# Shaping a minibinder against DinB

The target is damage-inducible protein DinB from Acidobacteriota, possibly a single domain of the protein.

Target sequence: MAVTPEALRTHLDYTVWASRRLVNAASSLPAEELTRDFRSADHSILGTLVHVYAADRVWFGRIHGNPPARFIDPENDMRLEVLQNNWPALYKCWQEWASGLSEDSIGSKISYKDLKGNPYETPLWQIVLHVVNHGTHHRGQVSGFLRALGHTPPPVDLIAYYREISHATHK

The site is mostly helical, with adjoining loops and strands, and mixes nonpolar side chains, charged groups and exposed backbone. The binder is a 70-residue minibinder with three helices.

Starting design: MPPRTPLQRANSARLWELQEERAREQGVSLDAIDAYVRRRTGRKLRRSGPDAMLMFDALAELVARQAARR

A model of the two together, with the target as the first chain:
Amino acid sequence: MAVTPEALRTHLDYTVWASRRLVNAASSLPAEELTRDFRSADHSILGTLVHVYAADRVWFGRIHGNPPARFIDPENDMRLEVLQNNWPALYKCWQEWASGLSEDSIGSKISYKDLKGNPYETPLWQIVLHVVNHGTHHRGQVSGFLRALGHTPPPVDLIAYYREISHATHK
Amino acid sequence: MPPRTPLQRANSARLWELQEERAREQGVSLDAIDAYVRRRTGRKLRRSGPDAMLMFDALAELVARQAARR
């Protein structure tokens, strides 16, 4: 076991903090910038952030043995309101669930199928780290898109988060 | 769907409880959630762990619609 329940909770808190900062930045953009096609797999800032939300939602469903029927609902999910309301609600569920993690539970394997139907068995701690790392990957893309539009992205580095919580606990 | 493990069943039961509490906090009745689920899926919400993600999705959308009307 290479990780503790506390480290997993802290990294979940980090990914929540980082995603919220980028959603806030995205909410300030004109609609044309929010949806501008950068020729990436998820096209725009909106598309990229919705992809991260969708992945976080799919993984949460897999952990509960109740994965959603589809990755993205293109008619309903491609909206800033989803990122502002549904994603924070999902993250609250992730964090409350994580408060119950133990040394035994994080080593337990989750059985699931990928989007193509192939079966997998993955230790819970690896799933949590993947969710955080997947978010970090795409947040790097969003930060790059913001710069390409002439905006300075907010700091979302993991070390910036650790420095922030260290300062908040010192008096 | 693969068989659920004891861990997945416990996770589902806990998720359901959290959604019940959130529905109360947001002023969204279980009947409103059930009506939404019936429109989307054609069946009743089971009101238990196996439907916890379905309830989450419905509740999140109903809350988003309330926020959008402001």
């Amino acid at each position: 076991m290479a990780v503790t329940p506390e480290a997993l909770r802290t990294h979940l808190d980090y990914t929540v903090w980082a995603s919220r900062r980028l959603v806030n930045a995205a909410s300030s953009l004109p609609a044309e910038e929010l949806t501008r096609d950068f020729r990436s797999a998820d096209h725009s800032i909106l598309g990229t952030l919705v992809h991260v939300y969708a992945a976080d939602r799919v993984w949460f469903g897999r952990i509960h043995g109740n994965p959603p029927a589809r990755f993205i609902d293109p008619e309903n999910d491609m909206r800033l309101e989803v990122l502002q309301n549904n994603w924070p609600a999902l993250y609250k569920c992730w964090q409350e669930w994580a408060s119950g993690l133990s040394e035994d539970s994080i080593g337990s394997k989750i059985s699931y199928k990928d989007l193509k139907g192939n079966p997998y068995e993955t230790p819970l701690w690896q799933i949590v780290l993947h969710v955080v790392n997947h978010g970090t990957h795409h947040r790097g893309q969003v930060s790059g898109f913001l710069r390409a539009l002439g905006h300075t992205p907010p700091p979302v580095d993991l070390i910036a988060y650790y420095r922030e919580i260290s300062h908040a606990t010192h008096k | 769907m693969p068989p659920r493990t004891p861990l997945q069943r416990a996770n589902s039961a806990r998720l359901w409880e959290l959604q019940e509490e959130r529905a109360r906090e947001q002023g969204v009745s279980l009947d409103a959630i059930d009506a939404y689920v019936r429109r989307r899926t054609g069946r009743k919400l089971r009101r238990s762990g196996p439907d916890a993600m379905l309830m989450f999705d419905a509740l999140a959308e109903l809350v988003a619609r309330q926020a959008a009307r402001r």

All structures and outcomes here come from computed assessments of the interface, not from experiments. Each variant is compared with the baseline, the best design so far, and edited residues always belong to the binder.

## 1. Positions 4, 56 and 60

Arg4→Glu, Phe56→Tyr and Ala60→Lys make binding far less likely, by the model. In the baseline, Arg4 hydrogen-bonds to the target's Gly65 backbone, Phe56 rests against target Ala89, Leu90 and Cys93, and Ala60 meets target Asn86. The variant has no reliable placement, so no edit can be singled out.

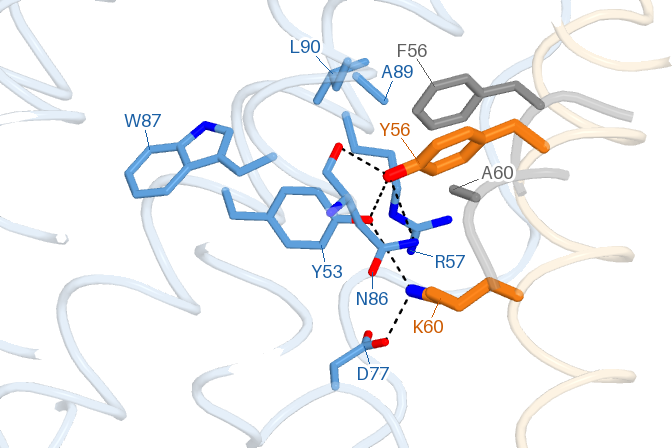
Phe56→Tyr and Ala60→Lys near target Asn86, Ala89 and Leu90, with old side chains gray, new ones orange and target residues blue. Here and below, any dashes link polar atoms that lie close in one sampled model; some don't hold up in repeat predictions, and the text doesn't count them.

## 2. Positions 8, 11, 22 and 51

Together, Gln8→Asp, Asn11→Glu, Arg22→Tyr and Asp51→Glu are expected to reduce affinity sharply. Gln8 and Asn11 hydrogen-bond to the backbone of target Arg62 and Ile63, respectively. Carboxylates cannot donate hydrogen bonds as amides do, a possible explanation, though the new binding mode is uncertain.

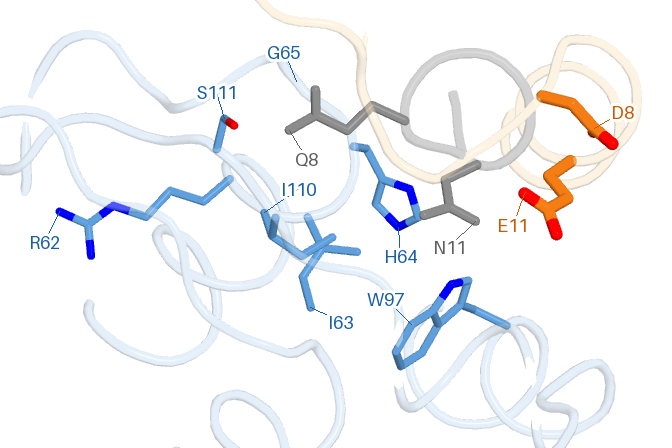
Asn11→Glu and Gln8→Asp beside target Arg62, Ile63, His64 and Trp97.

## 3. Position 60

Ala60→Val is far inferior by the score. Alanine sits against the target's Asn86, and with valine the model finds no dependable arrangement. The old contact does not explain so large a drop.

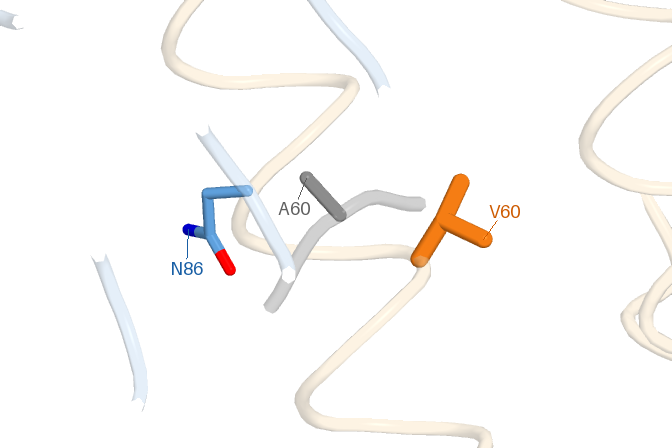
Ala60→Val beside target Asn86, with the variant laid onto the earlier design's pose.

## 4. Position 2

With Pro2→Ala, the design is less likely to bind, by the model. Proline lies against target Lys113, while the variant cannot be placed reliably. Alanine may offer too little nonpolar surface.

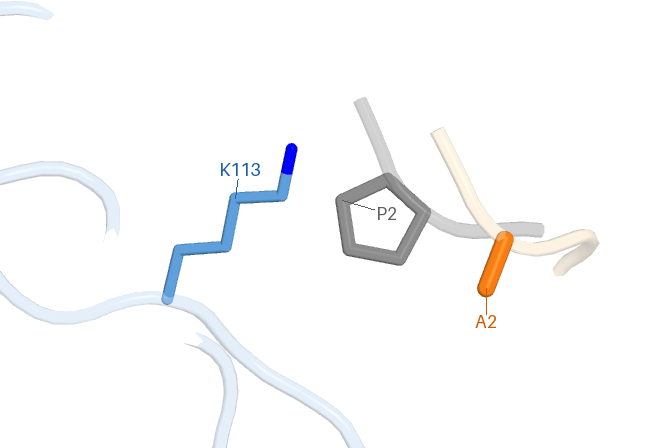
Pro2→Ala next to target Lys113.

## 5. Positions 4, 11 and 22

Arg4→Ser, Asn11→Gln and Arg22→Tyr are expected to reduce affinity. Asn11 hydrogen-bonds to target Ile63 and Trp97, and a longer amide might miss them. Serine also lacks Arg4's reach toward target Gly65. With the binder's position uncertain, both explanations are tentative.

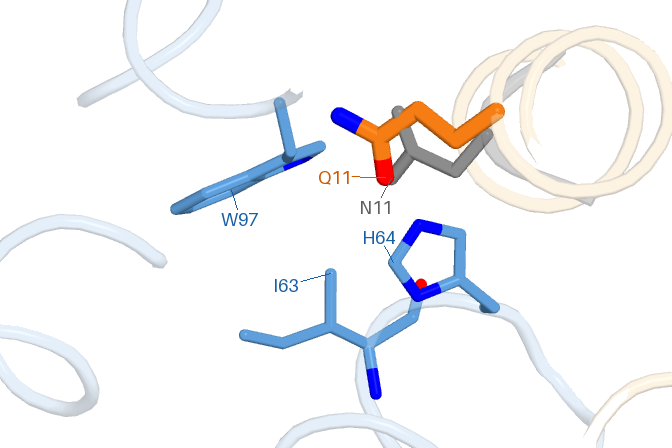
Asn11→Gln among target Ile63, His64 and Trp97.

## 6. Positions 2, 8, 18 and 19

The variant with Pro2→Gln, Gln8→His, Leu18→Ile and Gln19→Arg is much inferior by the score. Histidine may not reproduce Gln8's hydrogen bond to target Arg62. However, the residues facing target Lys113, Glu96 and Cys93 change too, and no credible complex emerges.

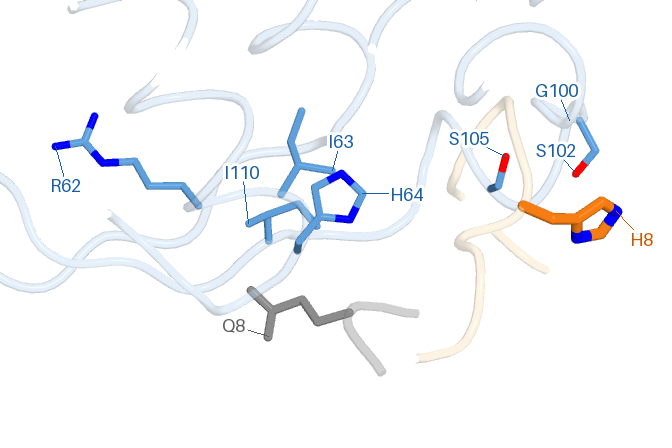
Gln8→His near target Arg62, Ile63 and His64, with the variant laid onto the earlier design's pose.

## 7. Positions 15, 22, 25 and 57

Leu15→Ile, Arg22→Lys, Glu25→Met and Asp57→Glu leave the design far less likely to bind, by the model. Leu15 nestles against target Phe60, His64 and Cys93, and Asp57 forms a salt bridge with target Arg57. Even conservative edits alter shape and reach, but without a trustworthy structure the cause stays open.

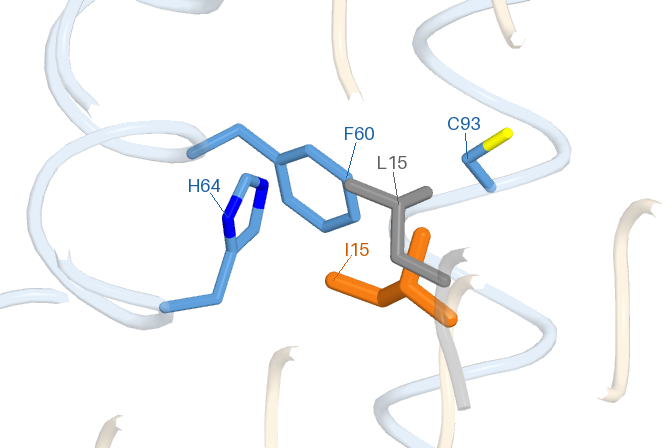
Leu15→Ile against target Phe60, His64 and Cys93.

## 8. Positions 2, 18, 54 and 56

Pro2→Met, Leu18→Phe, Leu54→Trp and Phe56→Ala give an inferior design by the score. Alanine removes the ring that covers target Ala89, Leu90 and Cys93. That may be costly, although the edits are confounded and the docking is unreliable.

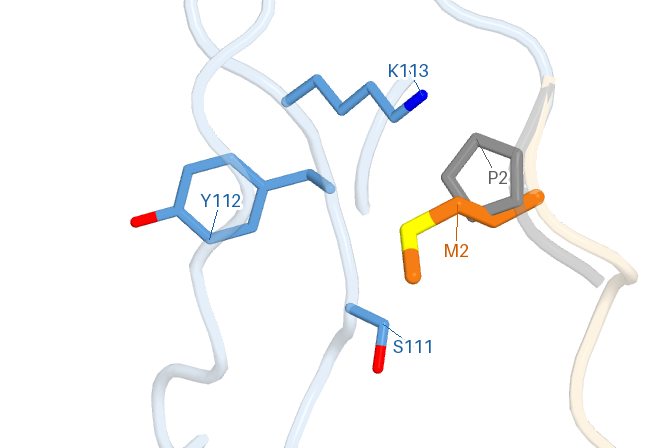
Pro2→Met beside target Ser111, Tyr112 and Lys113.

## 9. Positions 49, 57 and 60

Gly49→Pro, Asp57→Glu and Ala60→Val are expected to enhance affinity, and all are carried forward. Val60 adds target Ala89 to its contact with Asn86. Glu57 only grazes target Arg57, giving up the salt bridge, and Pro49 makes no consistent contact. Elsewhere, binder Leu7 and Gln8 reach target Ile110, and binder Met53 reaches target Phe60.

Valine alone fared very poorly in variant 3, so its effect depends on context. Proline might stiffen the loop before the third helix, but no variant tests it separately.

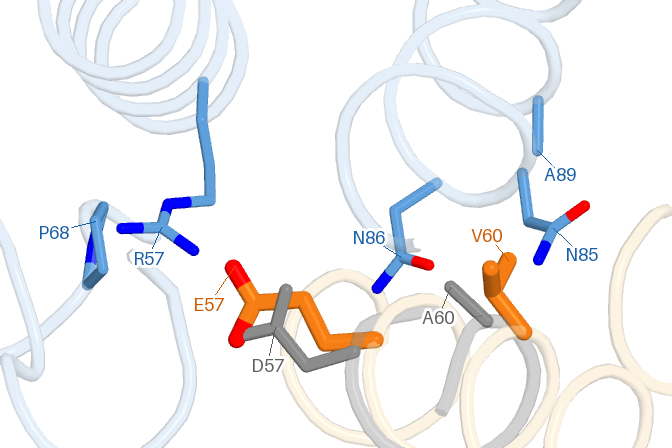
Ala60→Val and Asp57→Glu near target Arg57, Asn86 and Ala89.

## 10. Position 50

Pro50→Glu makes binding more likely, by the model, and joins the baseline. Pro50's backbone hydrogen bond to target Asn66 passes to Pro49, while Glu50 only brushes that residue. Binder Arg4 gains hydrogen bonds to target Gly65 and Asn66. The benefit probably reflects a resettled loop more than the new charge.

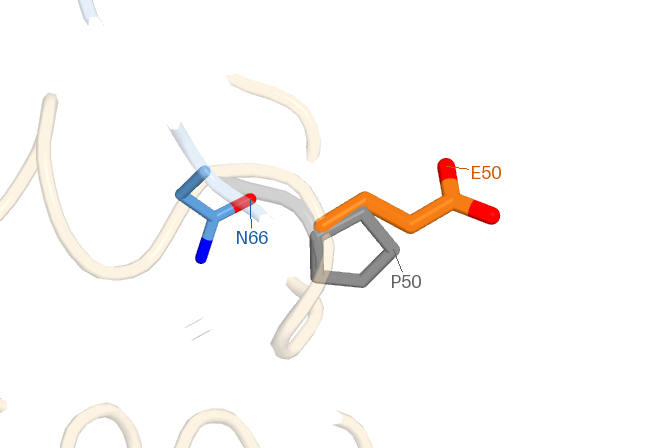
Pro50→Glu beside target Asn66.

## 11. Positions 15, 18 and 67

With Leu15→Phe, Leu18→Lys and Ala67→Arg, expected affinity is about unchanged, and the baseline stays. Phe15 keeps leucine's contacts with target Phe60 and His64 and adds Cys93. Lys18 scarcely meets target Glu96, and Arg67 has no stable partner. Binder Met53 loses target Gly61 and Asn66, perhaps offsetting any gain.

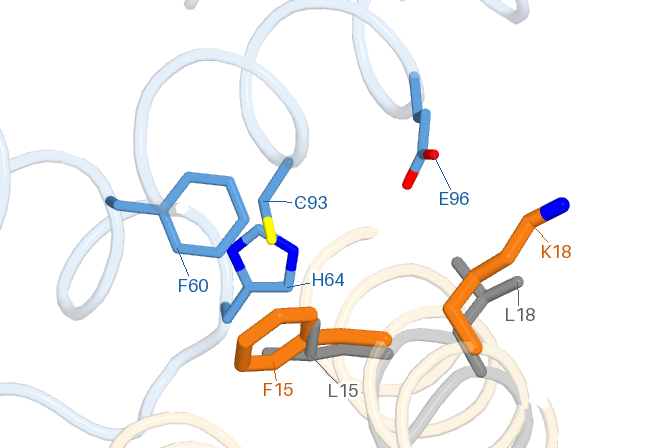
Leu15→Phe and Leu18→Lys near target Phe60, His64, Cys93 and Glu96.

## 12. Positions 2, 10, 15 and 65

Pro2→Val, Ala10→Glu, Leu15→Phe and Arg65→Glu are superior by the score and form the new baseline. Where proline met only target Lys113, valine also lies along Ser111 and Tyr112, and binder Thr5 gains a hydrogen bond to the target's Lys109 backbone. Phe15 again reaches target Cys93, while neither glutamate makes a lasting contact. Valine's broader packing is a plausible contributor, but the credit belongs to the set.

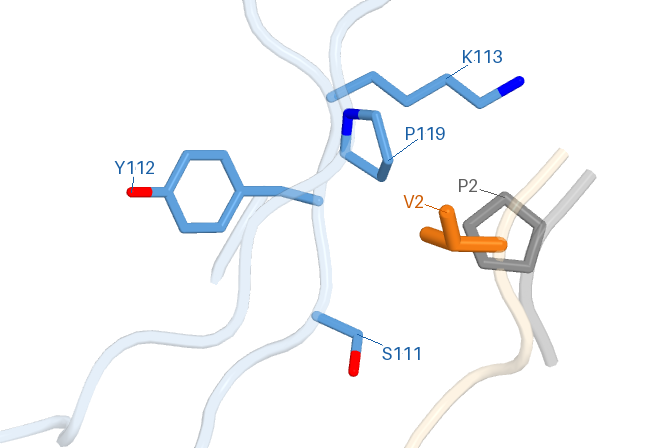
Pro2→Val along target Ser111, Tyr112 and Lys113.

## 13. Position 7

Leu7→Glu is expected to reduce affinity greatly. Leucine lightly touches target Ser105, Ser108, Ile110 and Leu124. Glutamate presses against Leu124, and the binder loses its Val2 contact with target Tyr112 and its Thr5 hydrogen bond. A charge in this partly nonpolar spot probably unsettles the binder's N-terminal segment.

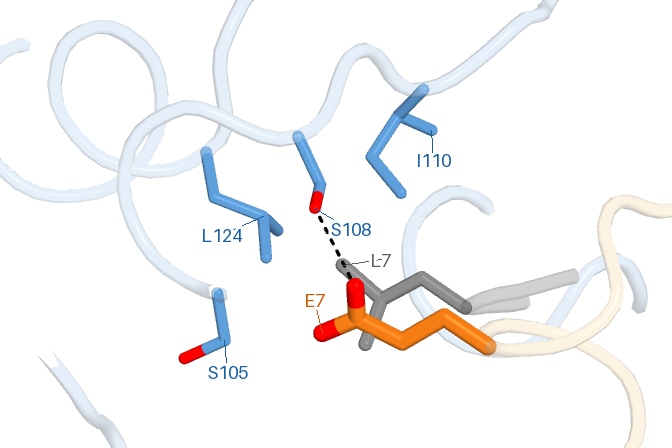
Leu7→Glu among target Ser105, Ser108, Ile110 and Leu124.

## 14. Positions 40, 51 and 52

After Arg40→Val, Asp51→Asn and Ala52→Thr, binding is much less likely, by the model. Arg40 forms a salt bridge with target Asp73, which valine cannot do, while the other two residues only skim target Asn66. The bridge is a suspect, but the edits are untested individually and the complex is uncertain.

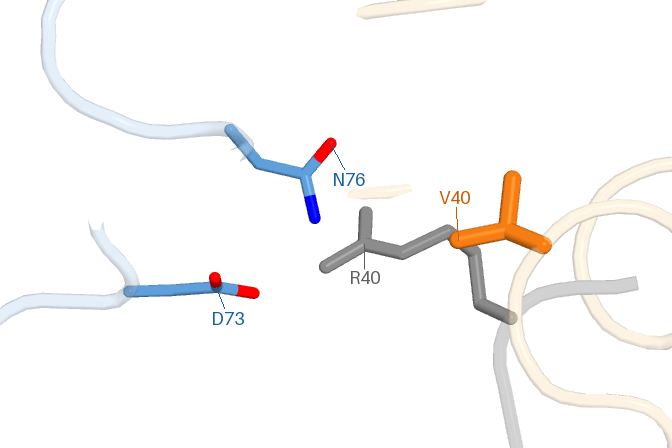
Arg40→Val near target Asp73 and Asn76.

## 15. Position 56

Phe56→Ile is roughly level by the score and is not kept. Isoleucine covers the same target Ala89, Leu90 and Cys93, suggesting that nonpolar bulk suffices without a ring. Contacts shift elsewhere, including loss of the binder's Arg40 salt bridge, so that bridge may be dispensable.

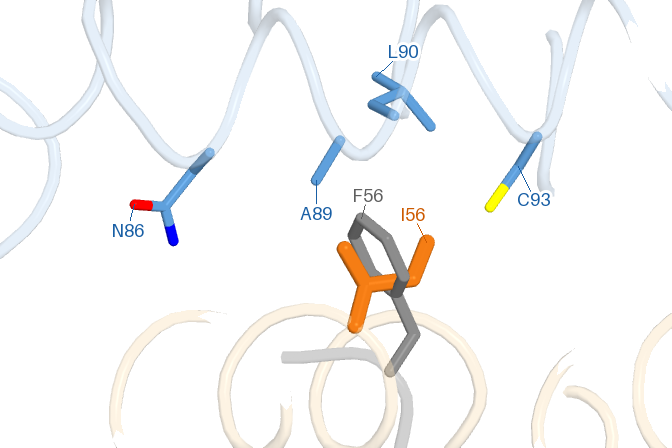
Phe56→Ile against target Ala89, Leu90 and Cys93.

## 16. Position 8

On its own, Gln8→Asp is expected to reduce affinity severely. Glutamine hydrogen-bonds to the backbone of target Arg62 and Ser111 and lies against Gly65 and Ile110. The variant has no reliable placement, and shorter, charged aspartate probably cannot span these partners. This edit may also have contributed to the drop in variant 2.

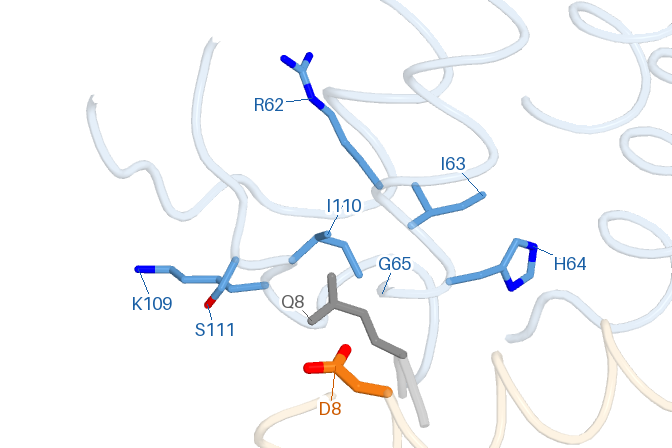
Gln8→Asp among target Arg62, Gly65, Ile110 and Ser111.

## 17. Positions 4, 11 and 61

Arg4→Val, Asn11→Asp and Glu61→Arg are far inferior by the score. Val4 and Asp11 lose the hydrogen bonds to the backbone of target Gly65 and Ile63, respectively. Glu61 pairs with target Arg79, whereas Arg61 brings positive charge close to target Arg57 and Arg79. A new salt bridge to target Asp77 apparently fails to offset these changes.

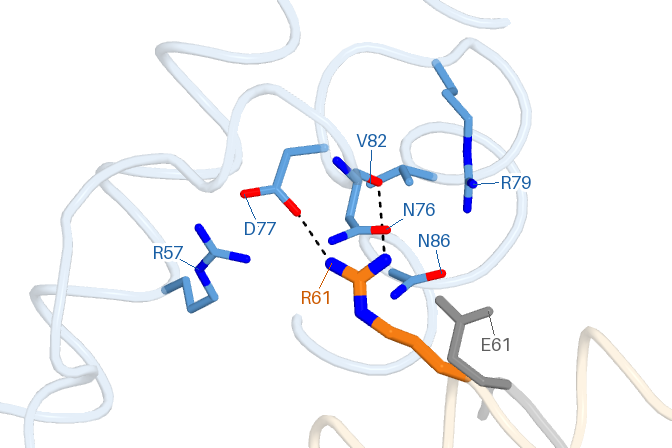
Glu61→Arg near target Arg57, Asn76, Asp77 and Arg79.

## 18. Position 12

Ser12→Gly is expected to enhance affinity and is kept. Serine only grazes target His64, glycine lightly touches His64 and Asn66, and binder Asn11 gains packing against target Ile63. Glycine usually destabilizes helices, but here it may let the helix settle closer.

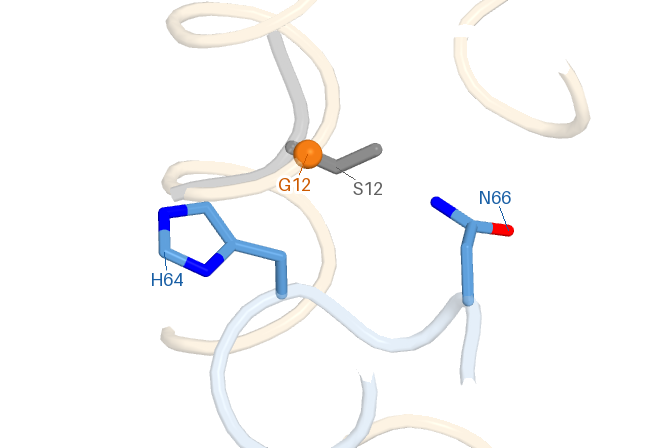
Ser12→Gly beside target His64 and Asn66.

## What DinB wants from a binder

The best design is variant 18, which accumulates the edits of variants 9, 10 and 12. It is far superior to the start by the score, with a confidently predicted interface.

Final design: MVPRTPLQRENGARFWELQEERAREQGVSLDAIDAYVRRRTGRKLRRSPEDAMLMFEALVELVAEQAARR

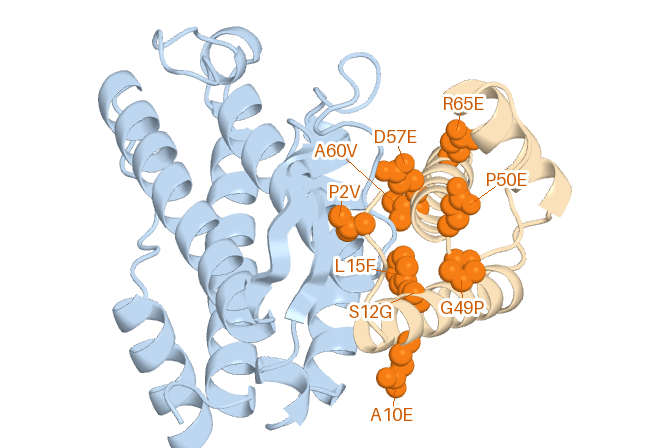
The final complex, with the target pale blue, the binder pale orange and side chains that differ from the start as orange spheres.

The predictions favor hydrogen-bond donors along the target's 62–66 stretch: binder Gln8 most clearly, with Asn11 and Arg4 supported by combined edits. Glycine is preferred to serine at binder position 12, and the loop with Pro49 and Glu50 offers its backbone to target Asn66.

Nonpolar side chains supply the packing. Binder Val2 lies along target residues 111–113, Phe15 and Met53 meet target Phe60, and either phenylalanine or isoleucine at binder position 56 covers target Ala89, Leu90 and Cys93. Binder Val60 fits by target Asn86, but is favored only alongside other edits.

Binder Glu61 and Arg40 complement target Arg79 and Asp73, though neither is tested alone. The model argues most directly against acidic side chains at binder positions 7 and 8, and more tentatively against acids at 11 or a positive charge at 61.